# An antibody Fv against an NlpC/P60 domain

The target is an NlpC/P60 domain-containing protein from Oscillospiraceae: MGRLTAQGLYNICTPVTADQAKPGDLVFFVGTYDTPGVSHVGLYVGNSVMLHCGDPISYTNLNSSYWQQHFYCYGRLP

The starting Fv, with each chain numbered sequentially: VH: EVQLVESGGGLVQPGRSLRLSCAASGFTFSSKIMHWVRQAPGKGLEWVSGIMPTGSSTDYADSVKGRFTISRDNAKNSLYLQMNSLRAEDTALYYCAKVEYSRDRPGPAMDYWGQGTLVTVSS VL: DIQMTQSPSSLSASVGDRVTITCRASQSINIKLNWFQHKPGKAPKLLIYGASNLQSGVPSRFSGSGSGTDFTLTISSLQPEDFATYYCQQGPRPDRATFGQGTKLEIK

Predicted structure:
């Protein structure tokens, strides 16, 4: 798989709900910076936590106010 | 209860301007993507414009690009459409719609629409 | 942009009929396809999201299916209140949308 933007990864994913999301799924966000469409993506690792390139690469709680405000959907790669 | 109430429509001559408003309540407006969609008489639904939750990014249909500007005021829970250089083909019922995207549903969708505000562009 | 083509453009049917409306995307959109009902004088109403998920408050006679490029909306037993225009919709980006041209469902 070549390098894709967050929007590009979203385009190929099947959306899933939080109760169906499992480790290895992606989580997509909007409005994290000035860009059209999906602006950020993380790797879901379970328990409402993602691994993402937040500068530095880090584990982040998806329940925080900031990430809830920017949440768009979970996605599953084909 | 979710509510979206459009206003600002009316009769206007070609070349003039109108500003539409959409007042939102019953949900966290500042966290939702919003759209304007219109329907001209005898035609189907046509997407007009969309705006990200913070207002940082916007997009427009080619038919209105350069003439219409979408904006939002999250402190007032309000969405706007500034329509300049109006043409007869802009005559339509204009809806605002919110996109629902939550952890509990698979996929974003325009799950609630206002009743629309009518814009008539005629000499 | 991805083009959405609905078929048929219009149809006539009787109460109790099974009705099928199709939507074809010019490129694969996975299951990222929504269906709307629109009646004159009313706001458009979301019926189906994510190709096959029934929106809350929508009667179970409505169902959606399909993936990739071909999608179907089915009404299993047409009711008088179902006479309307139906639209499929997808968006290449969260702040952009594309509608099909619509399918008008009329009383036979």
């Amino acid at each position: 798989m070549g390098r894709l933007t967050a929007q590009g990864l979203y385009n190929i994913c099947t959306p899933v709900t939080a109760d169906q999301a499992k480790p290895g799924d992606l989580v997509f966000f909007v409005g994290t910076y000035d860009t059209p469409g999906v602006s950020h993506v993380g790797l879901y690792v379970g328990n409402s936590v993602m691994l993402h390139c937040g500068d530095p690469i880090s584990y982040t709680n998806l329940n925080s106010s900031y990430w809830q405000q920017h949440f768009y959907c979970y996605g599953r790669l084909p | 209860e979710v509510q979206l109430v459009e206003s600002g429509g009316g009769l206007v001559q070609p070349g003039r301007s109108l500003r539409l408003s959409c007042a939102a309540s019953g949900f966290t407006f500042s966290s939702k993507i919003m759209h304007w969609v219109r329907q001209a008489p005898g035609k189907g639904l046509e997407w007009v414009s969309g705006i990200m939750p913070t207002g940082s990014s916007t997009d427009y249909a080619d038919s209105v690009k350069g003439r219409f500007t979408i904006s939002r005021d999250n402190a007032k829970n309000s969405l706007y459409l500034q329509m300049n250089s109006l043409r007869a083909e802009d005559t339509a019922l204009y809806y605002c719609a919110k996109v629902e995207y939550s952890r509990d549903r698979p996929g974003p969708a325009m799950d609630y629409w206002g009743q629309g505000t009518l814009v008539t562009v005629s000499s | 942009d991805i083009q959405m083509t609905q078929s048929p453009s219009s149809l006539s049917a009787s109460v109790g009929d099974r009705v099928t409306i199709t939507c074809r995307a010019s490129q694969s959109i996975n299951i990222k396809l929504n269906w709307f009902q629109h009646k004159p004088g009313k706001a458009p109403k979301l019926l189906i999201y994510g190709a096959s998920n029934l929106q809350s408050g929508v009667p179970s006679r409505f169902s959606g299916s399909g993936s990739g490029t071909d999608f179907t909306l089915t009404i299993s037993s047409l009711q008088p209140e179902d006479f309307a225009t139906y639209y499929c919709q997808q968006g290449p980006r969260p702040d952009r949308a594309t509608f099909g041209q619509g399918t008008k469902l009329e009383i036979k």

All structures and binding effects described here are computed predictions, not measurements.

## Heavy CDR3 and the target's Ala18

The first mutant combines heavy S31P and R103K. Ser31 grazes the target's Gln69, while Arg103 pairs backbone to backbone with target Ala18, lies against Ala18, Phe71 and Tyr74, and hydrogen-bonds to Asn63. The pair is predicted to destabilize the complex, and no reliable pose emerges. Lysine keeps the charge but lacks the flat guanidinium group, which may matter beside aromatic rings, though the proline could equally be responsible.

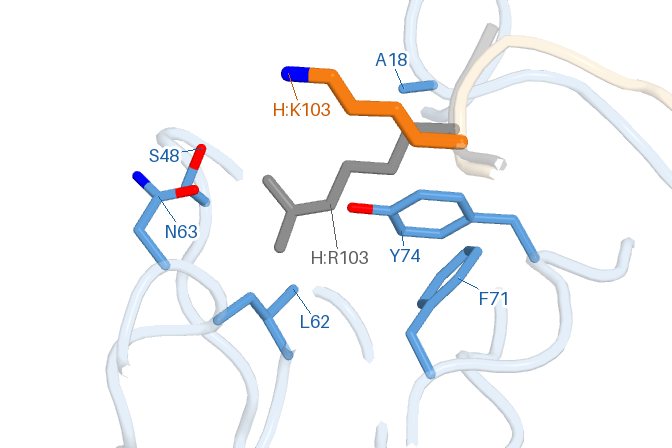
Heavy R103K near target Ala18, Asn63, Phe71 and Tyr74, with the old side chain gray, the new one orange and target residues blue. The close-ups each come from a single predicted structure, whose polar contacts are dashed; a bond that most other predictions lack is treated as absent in the text.

Heavy T54I, Y101F and R103I come together with light P92I. Besides the Arg103 site, this involves Thr54, which brushes target Gly31 and His70; Tyr101, which rests on target Phe71 and Tyr72; and Pro92, whose backbone bonds to target Gln7. Predicted affinity decreases, and the binding mode becomes uncertain. The heavy-chain substitutions all remove polar groups, a possible cost that cannot be assigned to any one of them.

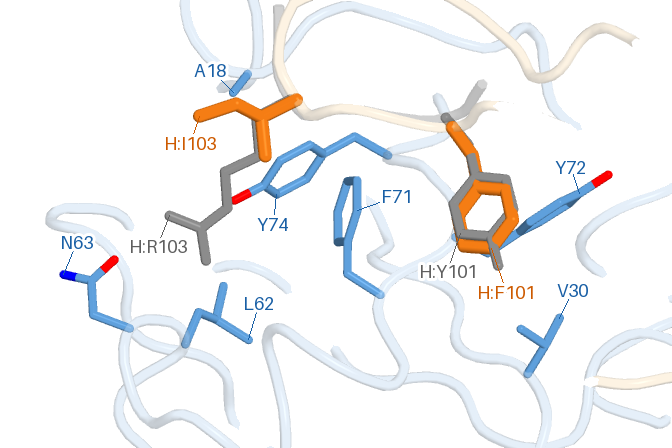
Heavy R103I and Y101F with target Ala18, Asn63, Phe71, Tyr72 and Tyr74.

## The light-chain loops and heavy CDR2

Light I31L alters a residue that sits against target Thr14 and Pro15. This mutant is predicted to bind more weakly than the starting design and has no dependable pose. Leucine is as large and hydrophobic as isoleucine, so the position of the branch may matter: branching at the β-carbon could help shape this loop.

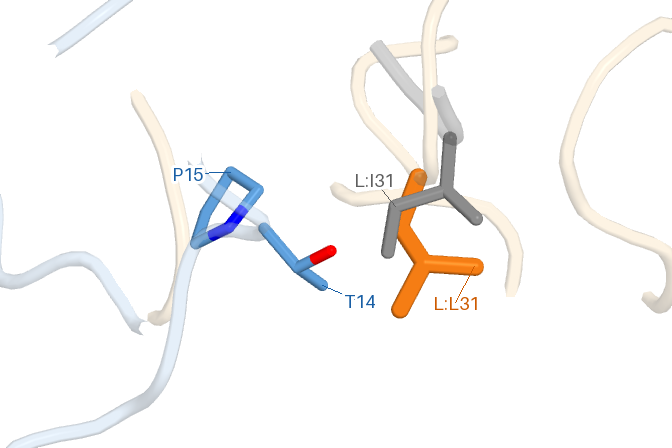
Light I31L beside target Thr14 and Pro15.

Heavy S56T and light R93Y replace a serine touching target Asp34 and an arginine lying along target Gln7, Pro36 and Gly37. The modelled interface deteriorates, leaving the placement of the Fv in doubt. An added methyl group or a rigid ring might crowd these target residues, but the effects are not separated.

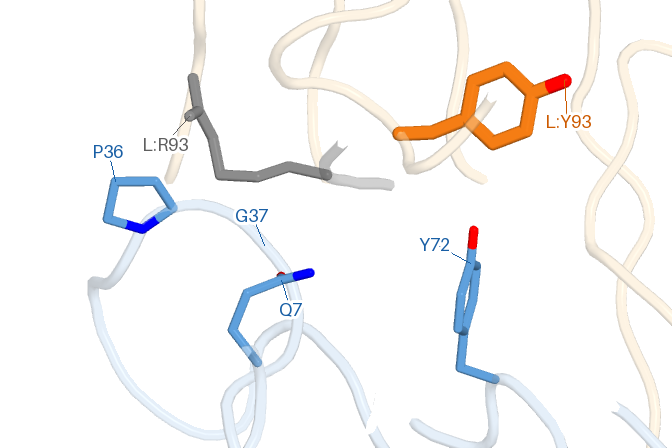
Light R93Y, laid onto the earlier design's pose, near target Gln7, Pro36 and Gly37.

The next mutant carries heavy I33D, P53L and R103N with light P94N. Ile33, Pro53 and Pro94 all contact target Val30; Ile33 and Pro94 also meet Tyr72, and Pro94 covers Gly37 and Val38. Arg103 holds the target's Ala18 site. The set is expected to hurt badly, and no convincing complex forms in the model. Aspartate and asparagine are costly to strip of water and probably suit this nonpolar patch poorly, although shortening Arg103 may contribute.

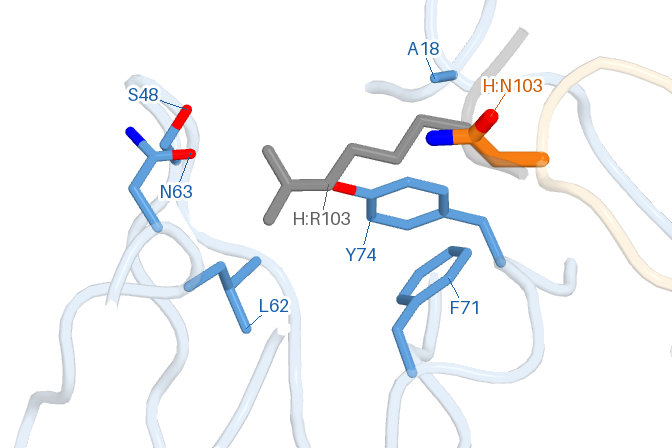
Heavy R103N with target Ala18, Asn63, Phe71 and Tyr74.

Heavy P53I accompanies light I31T, K32H and R93N. Pro53 touches target Val30, Ile31 touches Thr14 and Pro15, and Arg93 touches Gln7, Pro36 and Gly37. Lys32 lies against target Tyr10 and Pro15 and bonds to the backbone of Tyr10, Asn11 and Cys13. The combination is predicted to stabilize the complex and becomes the current lead.

Heavy Ile53 now extends beyond target Val30 to Gly31 and His70. Light His32 nestles against target Tyr10, Asn11 and Pro15 while keeping the Cys13 bond, and light Asn93 bonds to target Gln7. Light Thr31, still β-branched, only skims its neighbors. New hydrogen bonds also join heavy Ser56 to target Asp34 and light Asn30 to the target's Ile12 backbone. Broader packing and better polar pairing may share the credit.

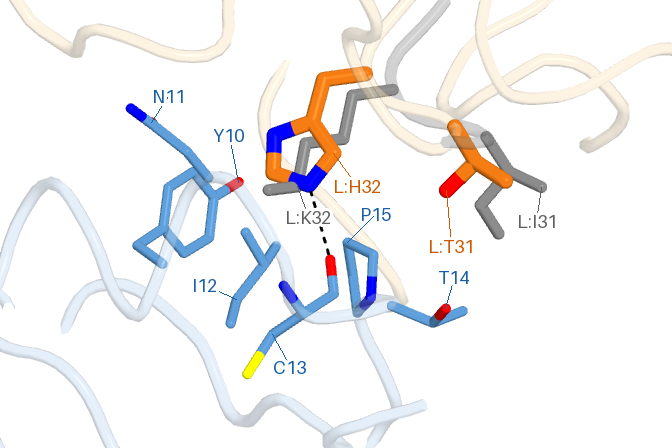
Light K32H and I31T along the target stretch from Tyr10 to Pro15.

Light H32I then replaces the histidine that packs among target Tyr10, Asn11 and Pro15 and bonds to the Cys13 backbone. Predicted affinity decreases sharply, with no trustworthy pose. Unlike lysine and histidine, isoleucine has no side-chain hydrogen-bond donor, so it probably leaves the target's backbone carbonyls without a partner.

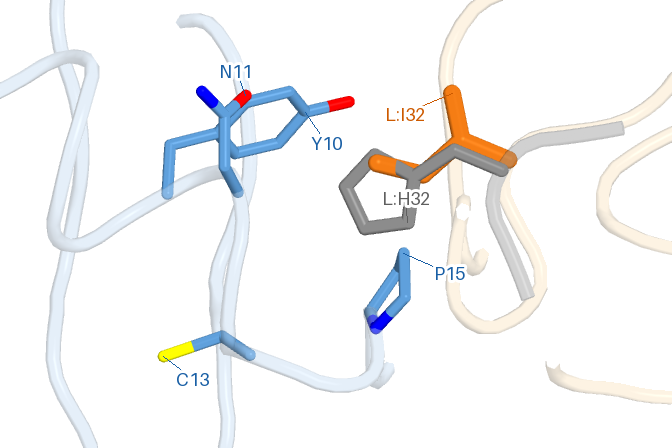
Light H32I facing target Tyr10, Asn11, Cys13 and Pro15.

Light D95E lengthens an acidic residue that touches target Pro36 and bonds to the Gly37 backbone. The modelled interface improves, and the substitution is carried forward. Glu95 makes the same contacts, while heavy Ser57 loses its bond to the target's Thr35 backbone. The contacts therefore do not explain the gain.

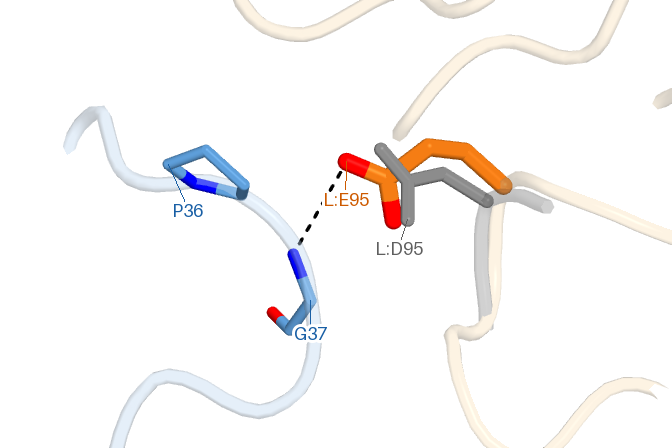
Light D95E beside target Pro36 and Gly37.

## The CDR3 loops and heavy CDR1

Heavy P106L and P108M exchange prolines that rest on the target, Pro106 on Val16 and Thr17 and Pro108 on Tyr72. The mutant is predicted to bind much more weakly than the current lead, and its pose is unresolved. Both replacements are hydrophobic, so extra bulk or lost loop rigidity is the likelier cause.

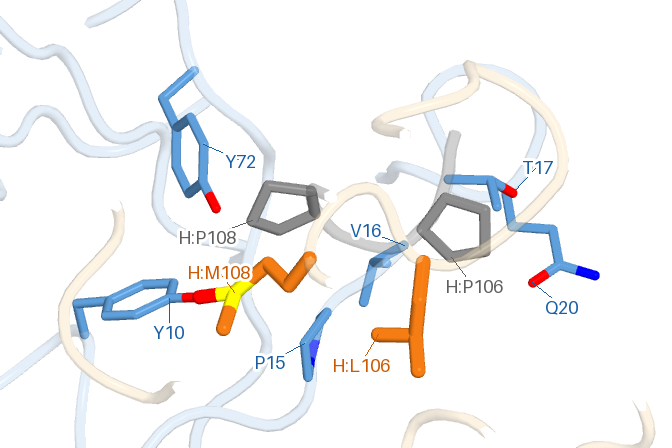
Heavy P106L and P108M with target Val16, Thr17 and Tyr72.

In heavy S31K with R105K, the serine lies against target Gln69 and the arginine makes only glancing contact with target Val16 and Thr17. The pair is expected to hurt. Each lysine keeps its predecessor's contacts, and the heavy Ser30 backbone even gains a bond to target Gln69, so the contacts offer no clear reason.

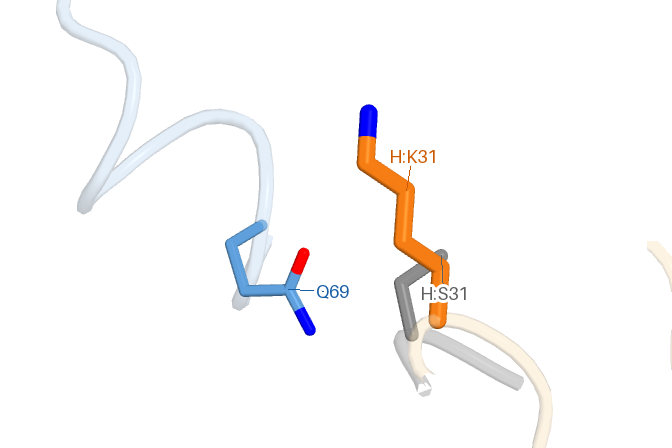
Heavy S31K next to target Gln69.

Heavy P108A changes just the proline on target Tyr72. It is predicted to destabilize the complex, although alanine still touches that ring. Because a smaller residue also fares poorly, bulk is unlikely to be the whole story here; proline probably supplies both a fitting surface and a restrained backbone.

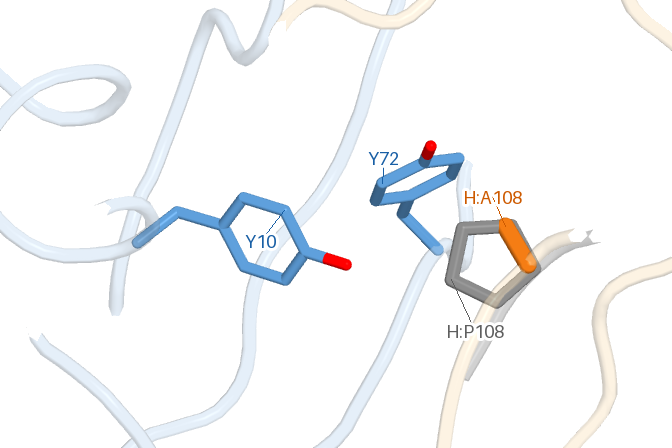
Heavy P108A near target Tyr10 and Tyr72.

Light G91F and P92N alter a glycine with no persistent target contact and a proline whose backbone bonds to target Gln7. Predicted affinity increases, and both substitutions enter the current lead. Asn92 keeps that bond and adds contact with target Asn11, light Asn93 settles against target Gln7, and Phe91 just reaches target Tyr72. Heavy Tyr101 loses target Phe71, and light His32 loses a bond to the target's Tyr10 backbone. A closer fit along the helix bearing Gln7 and Asn11 may outweigh those losses, though neither substitution is tested alone.

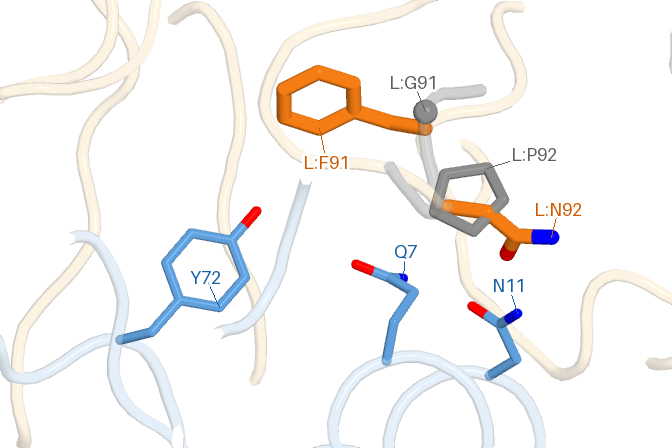
Light P92N and G91F with target Gln7, Asn11 and Tyr72.

Heavy D104K reverses the charge of a residue that only brushes target Thr17. Predicted affinity is essentially unchanged, and the current lead keeps aspartate. Lysine is equally peripheral, while heavy Arg103 regains a bond to target Asn63. Charge seems to matter little at this edge.

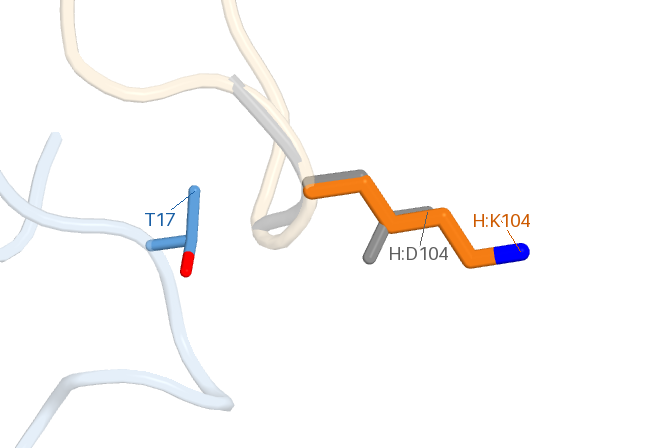
Heavy D104K near target Thr17.

## Around the target's Val30 and Gly37

Heavy I53P restores the original proline in place of an isoleucine covering target Val30 and Gly31, while heavy S102P replaces a serine grazing target Phe71 and Tyr72. The modelled interface deteriorates markedly. Pro53 reaches only Val30, and Pro102 has no lasting contact. Heavy Tyr101 loses target Tyr72, heavy Arg103 loses target Phe71, and light Asn30 loses its bond to target Ile12. New contacts from heavy Ser30, Ser31 and Thr54 to target Gln69 do not compensate. Pro102 may distort CDR3, but the reversion could also contribute.

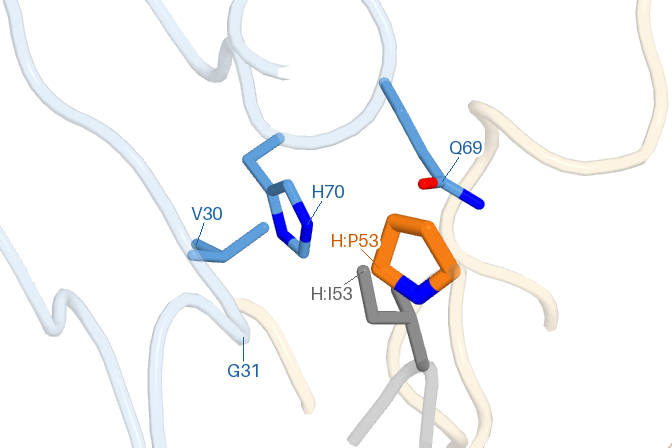
Heavy I53P with target Val30, Gly31, Gln69 and His70.

Heavy S102P, at the fringe of target Phe71 and Tyr72, is also paired with light P94L, where proline fits against target Gly37, Val38 and Tyr72. This mutant is expected to hurt severely and yields no credible pose. The recurrence casts suspicion on Pro102, although leucine may also overfill the space at light 94.

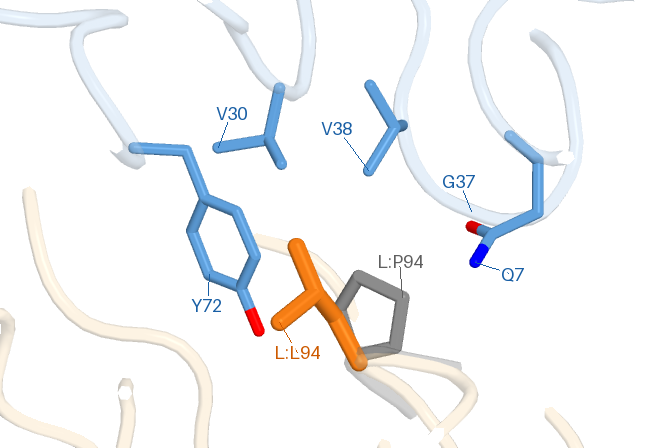
Light P94L, laid onto the earlier design's pose, near target Val30, Gly37, Val38 and Tyr72.

Heavy M52L joins light H32R, N92Q and N93R. Met52 spans target Val30 and Gly37; His32 engages target Tyr10, Asn11, Cys13 and Pro15; Asn92 and Asn93 meet target Gln7, with Asn92 also touching Asn11. The complex is predicted to be strongly destabilized. Arg32 bonds to the target backbone at Tyr10, Asn11 and Cys13 but leaves Pro15, Leu52 gives up Val30, and Gln92 and Arg93 keep the earlier contacts. Light Asn30 loses its bond to target Ile12, while heavy Tyr101 and Arg103 recover target Phe71 and Asn63, respectively. The added hydrogen bonds apparently cannot offset the lost packing.

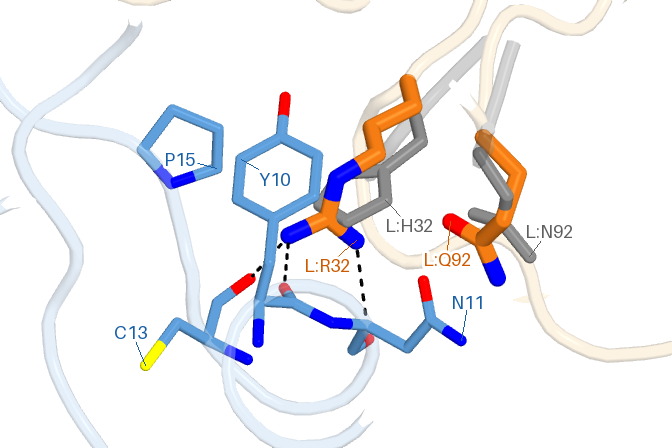
Light H32R and N92Q with target Tyr10, Asn11, Cys13 and Pro15.

## The interface as a whole

The best design carries heavy P53I and light I31T, K32H, G91F, P92N, R93N and D95E. It has a confidently modelled interface and is predicted to bind far more tightly than the starting Fv.

Its sequence: VH: EVQLVESGGGLVQPGRSLRLSCAASGFTFSSKIMHWVRQAPGKGLEWVSGIMITGSSTDYADSVKGRFTISRDNAKNSLYLQMNSLRAEDTALYYCAKVEYSRDRPGPAMDYWGQGTLVTVSS VL: DIQMTQSPSSLSASVGDRVTITCRASQSINTHLNWFQHKPGKAPKLLIYGASNLQSGVPSRFSGSGSGTDFTLTISSLQPEDFATYYCQQFNNPERATFGQGTKLEIK

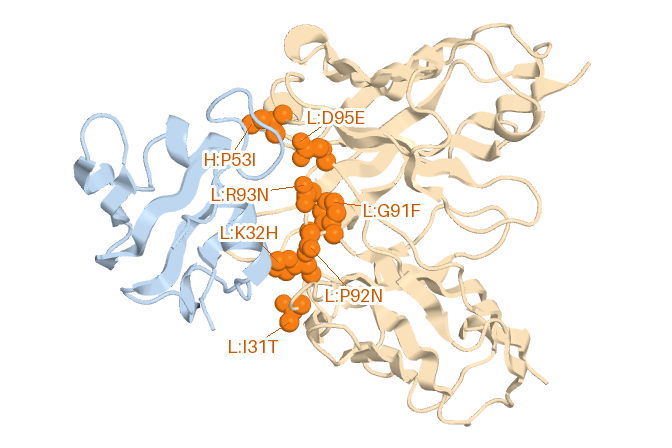
The final complex, with the target pale blue, the binder pale orange and side chains that differ from the start as orange spheres.

The predictions favor nonpolar cover for target Val30, Gly37 and Tyr72, supplied by heavy Ile33, Met52, Ile53, Tyr101 and Pro108 and light Pro94. Heavy Pro106 covers target Val16 and Thr17, and heavy Arg103 stays at target Ala18 and Phe71, although its replacements are tested only alongside other changes.

At the polar sites, the models favor a hydrogen-bond donor that also packs well at light 32, with histidine in the best design. Small polar residues at light 30, 92 and 93 meet the target between Gln7 and Thr14, heavy Ser56 pairs with target Asp34, and glutamate is preferred to aspartate at light 95.

Leucine at light 31, isoleucine at light 32 and alanine at heavy 108 are each predicted to weaken binding. On the less direct evidence of combined substitutions, proline at heavy 102 and polar residues against target Val30 are also best avoided.